Target, a DUF2203 domain-containing protein from an Acidobacteriota bacterium: MDAEPSEPKLFTVQEAQEVVEKIRPMVDRMLRAFSQIREEIESATHEKSLQPGDSEVAQRLESRGVAPRLLKEINGTIQAIQSYGCVVNGPEVGLIDFPCLLGNEIVFLCWKFGEPKIGHWHRIPDGFAGRRALLERDDGAQSVTIVH

Starting nanobody, numbered sequentially along the chain: QVQLVESGGGSVQAGGSLRLSCAASGNTSSIKVMGWFRQGPGKEREGVASIYRQYNQPYYTDSVKGRFTISQDNAKNTIYLQMNSLKPEDTAMYFCAGLSSYVRDPFDPSSYDYWGRGTQVTVSS

The site on the target spans strand residues Val87, Asn89, Pro99, Glu105, Ile106 and Phe108, helix residues Ile124 and Pro125, and a loop around Pro8. The nanobody meets it with two loops, CDR2 and CDR3. Every structure and outcome here is a computer prediction, not a lab measurement.

## Tyrosines 55 and 59

In CDR2, Tyr55 packs against the target's Pro8, Pro99, Ile106, Phe108 and Ile124, while Tyr59 hydrogen-bonds to its Glu105 and rests on its Pro125. In the model, does Y55A/Y59S tighten or loosen the complex?

It loosens it greatly, leaving no reliable pose. Alanine and serine are probably too small to cover the surface the rings did, though either could be responsible.

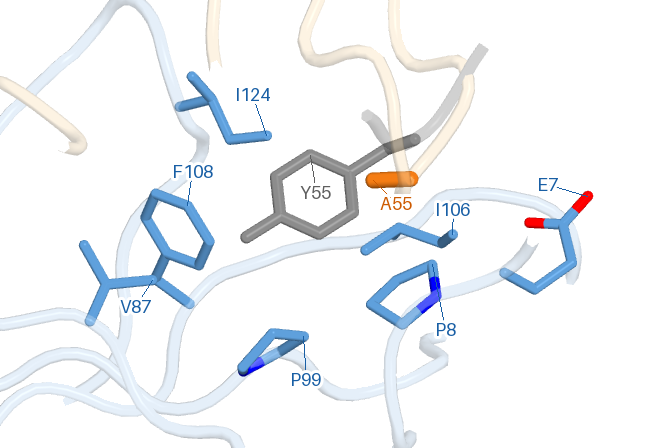
Y55A near the target's Pro8, Ile106 and Phe108, with the old side chain gray, the new one orange and target residues blue. Here and below, any dashes link polar atoms that lie close in one sampled model; some don't hold up in repeat predictions, and the text doesn't count them.

## Charges in CDR2

The binder's Tyr52 lies against the target's Ile124, as does Tyr55. If Y52D/Y55R were the only change, would predicted binding stay the same?

No, it falls sharply, and the model cannot place the binder with confidence. Putting charges against a greasy surface likely strips them of water with little in return.

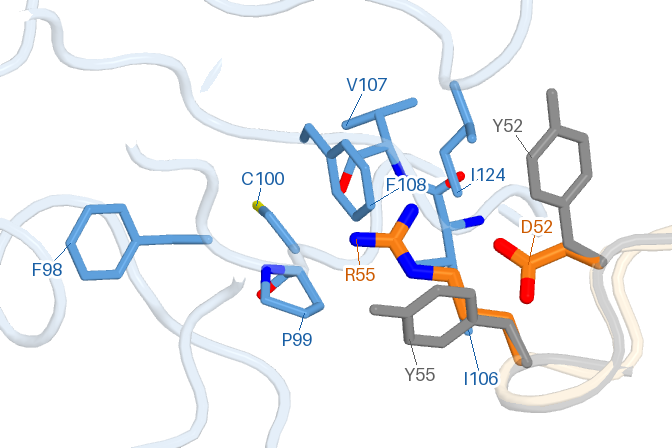
Y52D/Y55R laid onto the earlier pose, near the target's Pro99, Phe108 and Ile124.

## Positions 102 and 103

In CDR3, Tyr102 packs on the target's Val87 and Asn89, and Val103 also meets Asn89. Could Y102K/V103A cost the binder some of its modelled grip?

No, the grip stays about as before. Lys102 only grazes the target's Asn89, Ala103 makes no lasting contact, and the binder's Gln57 stops packing on the target's Ile106. The contacts don't explain why these losses are tolerated. The starting design stays.

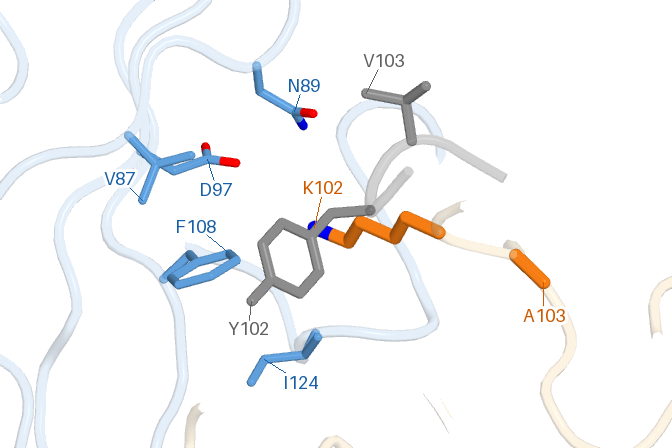
Y102K/V103A near the target's Val87 and Asn89.

## Positions 103 and 104

Next to Val103, the binder's Arg104 has no steady contact with the target. Which way does V103T/R104D shift predicted affinity?

Downward, and the pose becomes uncertain. Threonine is close to valine in shape, so the charge reversal is the likelier cause, perhaps through the loop's conformation or repulsion from this acidic target.

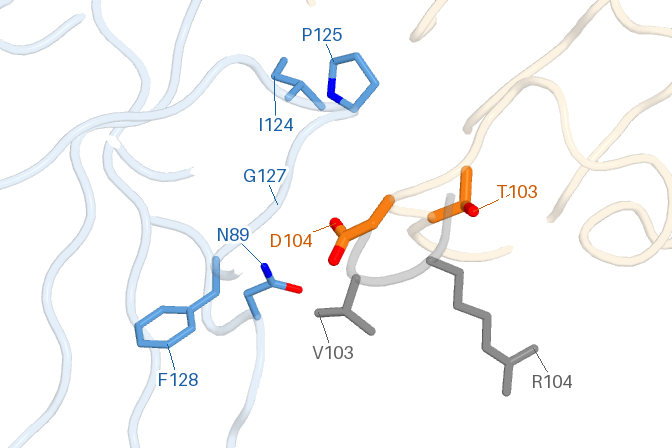
V103T/R104D near the target's Asn89, Pro125 and Phe128.

## Isoleucine and phenylalanine

Y55I/Y59F replaces the ring on the target's hydrophobic patch and removes the hydroxyl from the tyrosine bonded to its Glu105. Would you expect it to loosen the modelled hold?

Yes, by a lot, and no credible pose remains. Being hydrophobic may not be enough: isoleucine lacks a broad, flat face, and phenylalanine's side chain cannot donate that hydrogen bond.

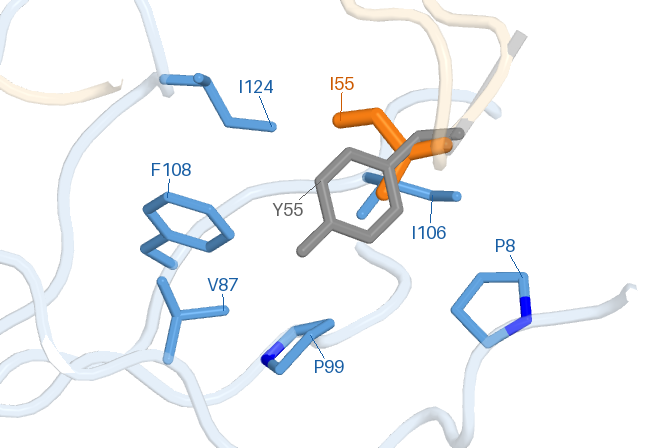
Y55I laid onto the earlier pose, near the target's Pro99, Ile106 and Phe108.

## Tyrosines 55 and 102

Y55N/Y102F alters both CDR2's ring on the hydrophobic patch and CDR3's ring on the target's Val87 and Asn89. Does it do anything to predicted binding?

Yes, it weakens it severely, with no dependable pose. Position 102 accepted lysine earlier, so suspicion falls on the small, polar asparagine at 55.

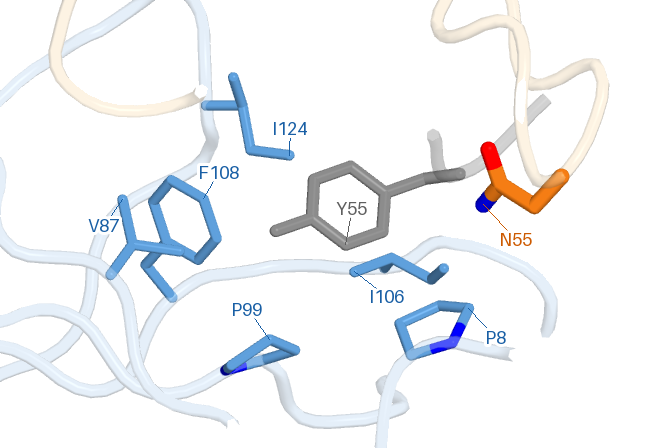
Y55N near the target's Pro8, Phe108 and Ile124.

## Positions 30 and 105

Neither Ser30 in CDR1 nor Asp105 in CDR3 touches the target consistently. Does S30N/D105S tighten or loosen the computed complex?

It tightens it, and this variant becomes the best design so far. The new residues make no steady contact either, but the binder's Tyr102 now also reaches the target's Phe108. The effect may be indirect, through a shift in CDR3 or the loss of a negative charge.

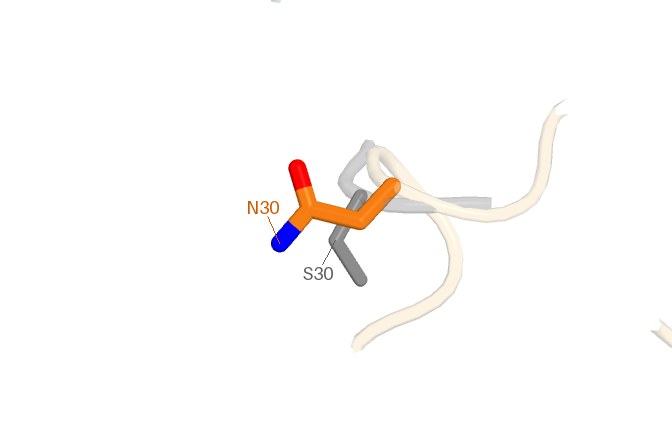
S30N, with no target residue close enough to be drawn.

## Positions 29 and 55

Ser29 in CDR1 has no regular target contact, while Tyr55 sits on the hydrophobic patch. With S29T/Y55F as the only difference from the best design so far, would predicted binding remain the same?

No, it decreases. Phe55 keeps the same neighbors and Thr29 gains none, so the contacts offer no explanation. The pose survives, which suggests the ring does much of the anchoring, though the hydroxyl may help too.

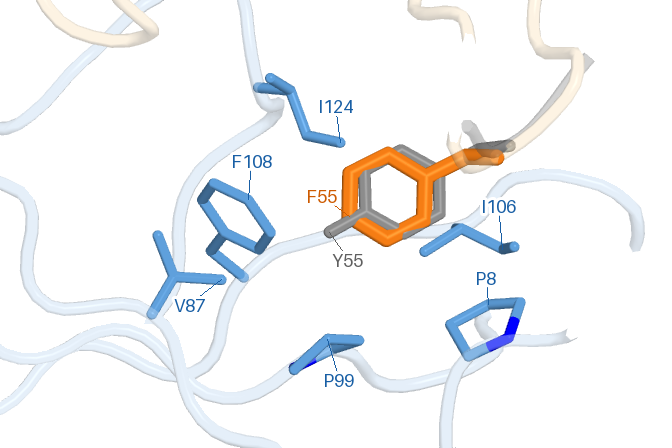
Y55F near the target's Pro8, Pro99 and Phe108.

## Arginine and leucine

The binder's Gln54 packs on the target's Pro8, and Val103 on its Asn89. Could Q54R/V103L cost some grip in the model?

No, the grip tightens, and both mutations carry forward. Arg54 and Leu103 keep the same partners. A positive charge may suit the target's nearby Glu4 and Glu7, or leucine may pack more fully; this variant can't separate the two.

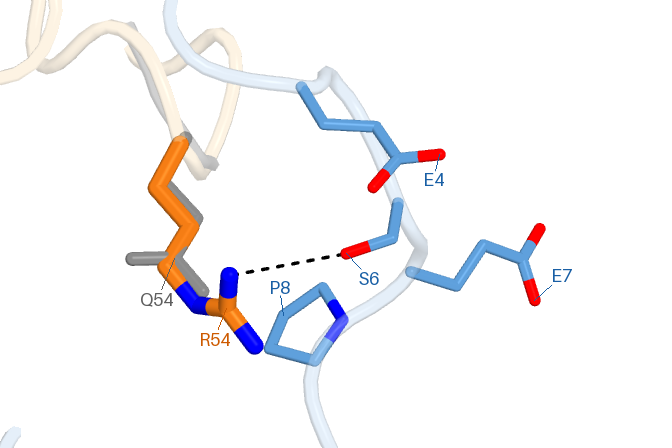
Q54R near the target's Glu4, Glu7 and Pro8.

## Tyrosines 59 and 102

The binder's Tyr59 now packs on the target's Glu105, Arg123 and Pro125 while keeping its hydrogen bond, and Tyr102 covers the target's Val87, Asn89 and Phe108. In which direction does Y59R/Y102L move predicted affinity?

Steeply down, without a trustworthy pose. Arginine could in principle pair with Glu105, but it would also bring a like charge near Arg123, and both rings' packing is given up.

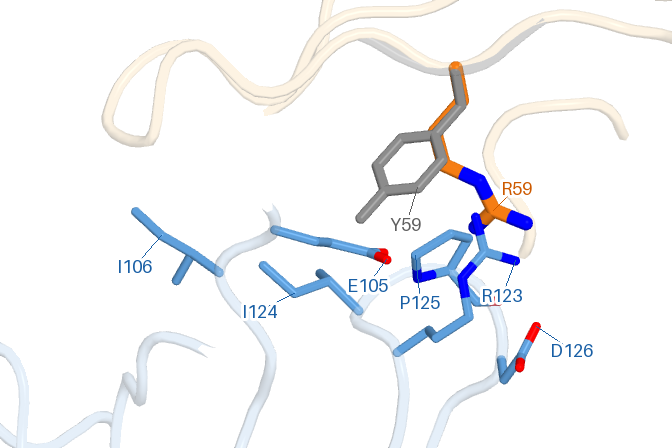
Y59R laid onto the earlier pose, near the target's Glu105, Arg123 and Pro125.

## Positions 26 and 28

In CDR1, Gly26 and Thr28 just brush the target's Met1. Would you expect G26I/T28L to loosen the computed hold?

No, the hold is essentially unchanged, and the mutations are not kept. Neither larger side chain finds a steady partner, suggesting there is little here to pack against. Elsewhere, the binder's Arg54 forms a salt bridge with the target's Glu4, with no net gain.

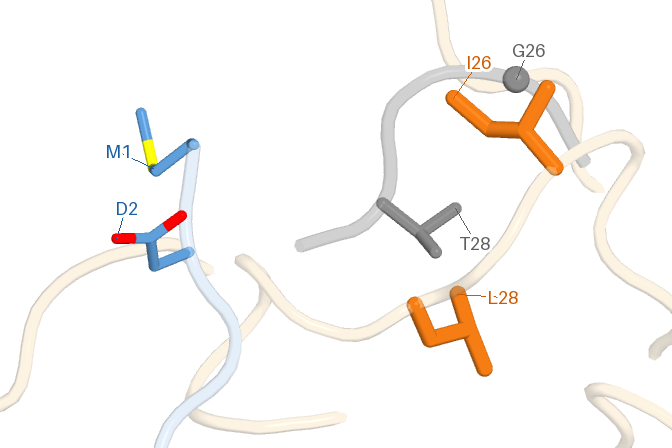
G26I/T28L near the target's Met1 and Asp2.

## Tryptophans and an isoleucine

The binder's Tyr52 rests on the target's Ile124 and Pro125, Tyr102 on its Val87, Asn89 and Phe108, and Leu103 on its Asn89. Does Y52W/Y102W/L103I affect predicted binding at all?

Yes, it weakens it drastically, and the model finds no convincing pose. Tryptophan may be too bulky at one or both positions, but the three mutations can't be judged separately.

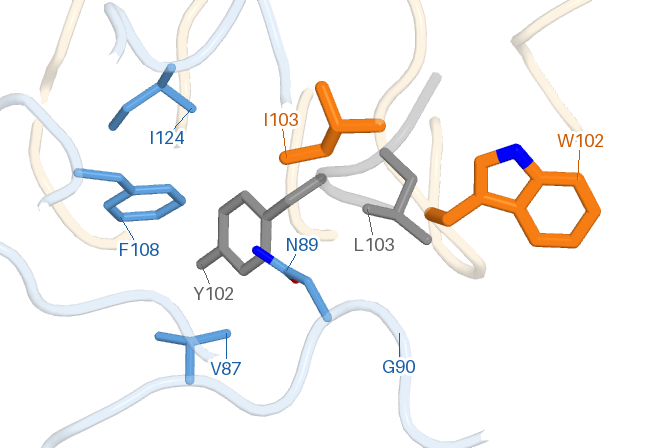
Y102W/L103I laid onto the earlier pose, near the target's Val87, Asn89 and Phe108.

## Positions 58, 100 and 103

Pro58 in CDR2 and Ser100 in CDR3 make no steady target contact, while Leu103 packs on the target's Asn89. In the model, is the complex tighter or looser with P58A/S100E/L103T?

Tighter, making this the best design so far. Ala58 and Glu100 have no lasting partners, and Thr103 still meets the target's Asn89, a polar neighbor that may suit it. The binder's Arg54 gains packing and a salt bridge with the target's Glu4, although that bridge brought no net gain in the previous CDR1 variant. No single mutation can take the credit, but threonine's presence here strengthens the suspicion that R104D caused the earlier drop.

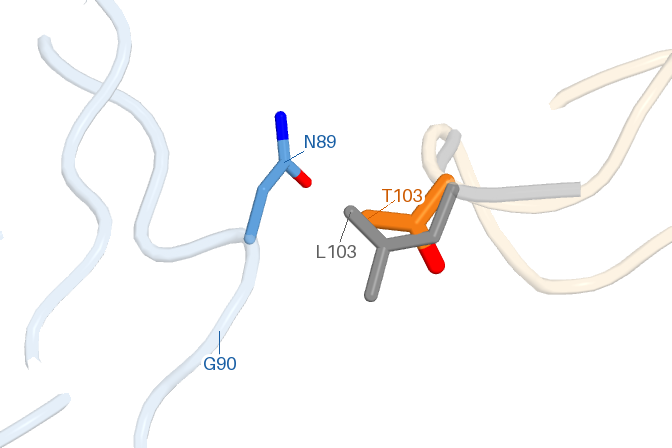
L103T near the target's Asn89 and Gly90.

## Positions 29, 54 and 59

The binder's Arg54 now packs on the target's Glu4 and Pro8, pairs with Glu4's charge and hydrogen-bonds to the backbone of its Pro5. Tyr59 still bonds to the target's Glu105, and Ser29 remains free of steady contact. Would predicted binding hold level with S29Y/R54S/Y59L?

No, it drops heavily, and the pose is no longer reliable. Serine lacks arginine's reach and charge, and leucine lacks tyrosine's hydroxyl, so CDR2 probably loses polar links on both sides.

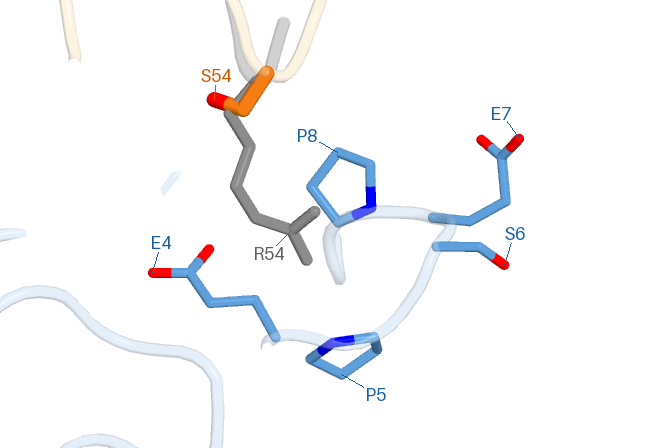
R54S laid onto the earlier pose, near the target's Glu4, Pro5 and Pro8.

## Two amides

The binder's Tyr59 lies against the target's Glu105, Arg123 and Pro125, and Thr103 against its Asn89. Could Y59Q/T103N cost some of the modelled grip?

Yes, the grip loosens. Asn103 keeps its packing and adds a hydrogen bond to the backbone of the target's Asn89. But Gln59 holds no steady contact, and the binder's Gln57 stops packing on the target's Glu105. Those losses likely outweigh the new bond.

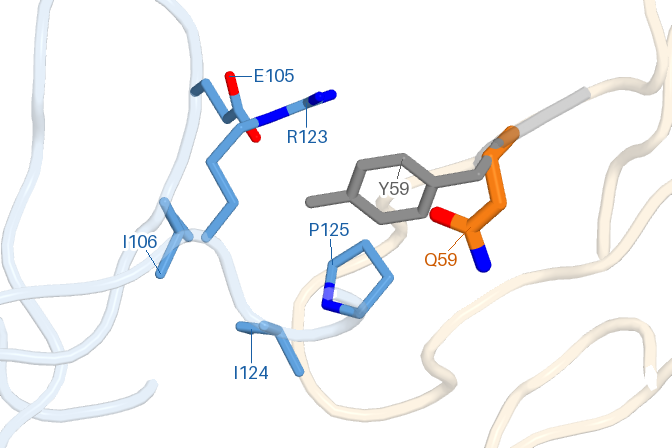
Y59Q near the target's Glu105, Arg123 and Pro125.

## Across CDR2

Y52F/R54W/Y59R changes the binder residues that meet, respectively, the target's Ile124 and Pro125, its Glu4 to Pro8 loop, and its Glu105. Which way does predicted affinity go?

Far down, with no confident placement of the binder. Tryptophan cannot form the salt bridge, and Y59R has appeared in a large loss before. That leaves the effect of Y52F unknown.

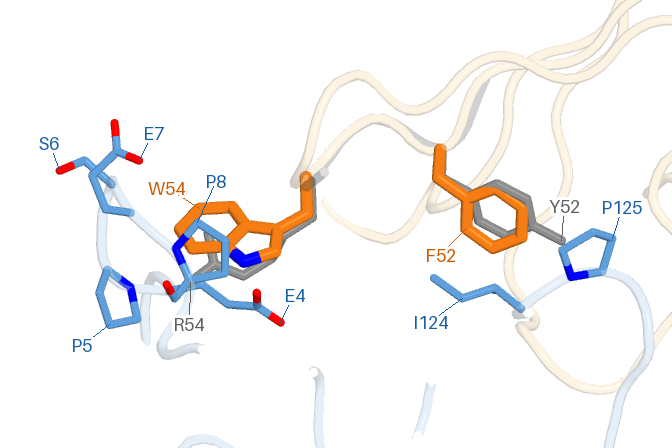
Y52F/R54W laid onto the earlier pose, near the target's Glu4, Pro8 and Ile124.

## What this target wants

The best design overall carries S30N/Q54R/P58A/S100E/V103T/D105S. It is predicted to bind far better than the start, with a confidently modelled interface.

Its sequence: QVQLVESGGGSVQAGGSLRLSCAASGNTSNIKVMGWFRQGPGKEREGVASIYRRYNQAYYTDSVKGRFTISQDNAKNTIYLQMNSLKPEDTAMYFCAGLESYTRSPFDPSSYDYWGRGTQVTVSS

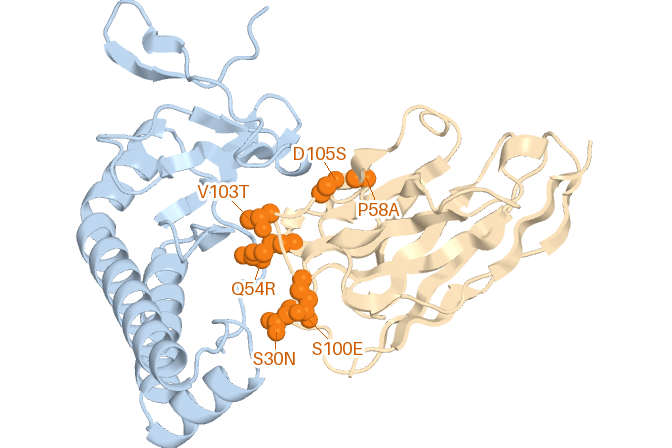
The final complex, with the target pale blue, the binder pale orange and side chains that differ from the start as orange spheres.

The predictions favor an interface built on CDR2 tyrosines. The binder's Tyr55 covers the target's hydrophobic patch around Pro99, Ile106 and Phe108; Tyr59 combines ring packing with a hydrogen bond to the target's Glu105; and Tyr52 rests on its Ile124 and Pro125. Every variant that replaced one of these fared worse, though always with other mutations present. Alongside them, the favored design has a long, positive side chain at 54 facing the target's Glu4, and Gln57 bonded to the backbone of its Ile106.

CDR3 looks more forgiving. Tyr102 packs on the target's Val87, Asn89 and Phe108, although lysine was tolerated early on. A modest side chain such as threonine at 103 suits the target's Asn89, and the binder's Pro106 sits on its Pro125. Changes away from the contacts can also help.

The predictions argue against small, charged or non-aromatic residues at 55 and against giving up Tyr59. More tentatively, they disfavor aspartate at 52 or 104 and tryptophan at 52, 54 or 102.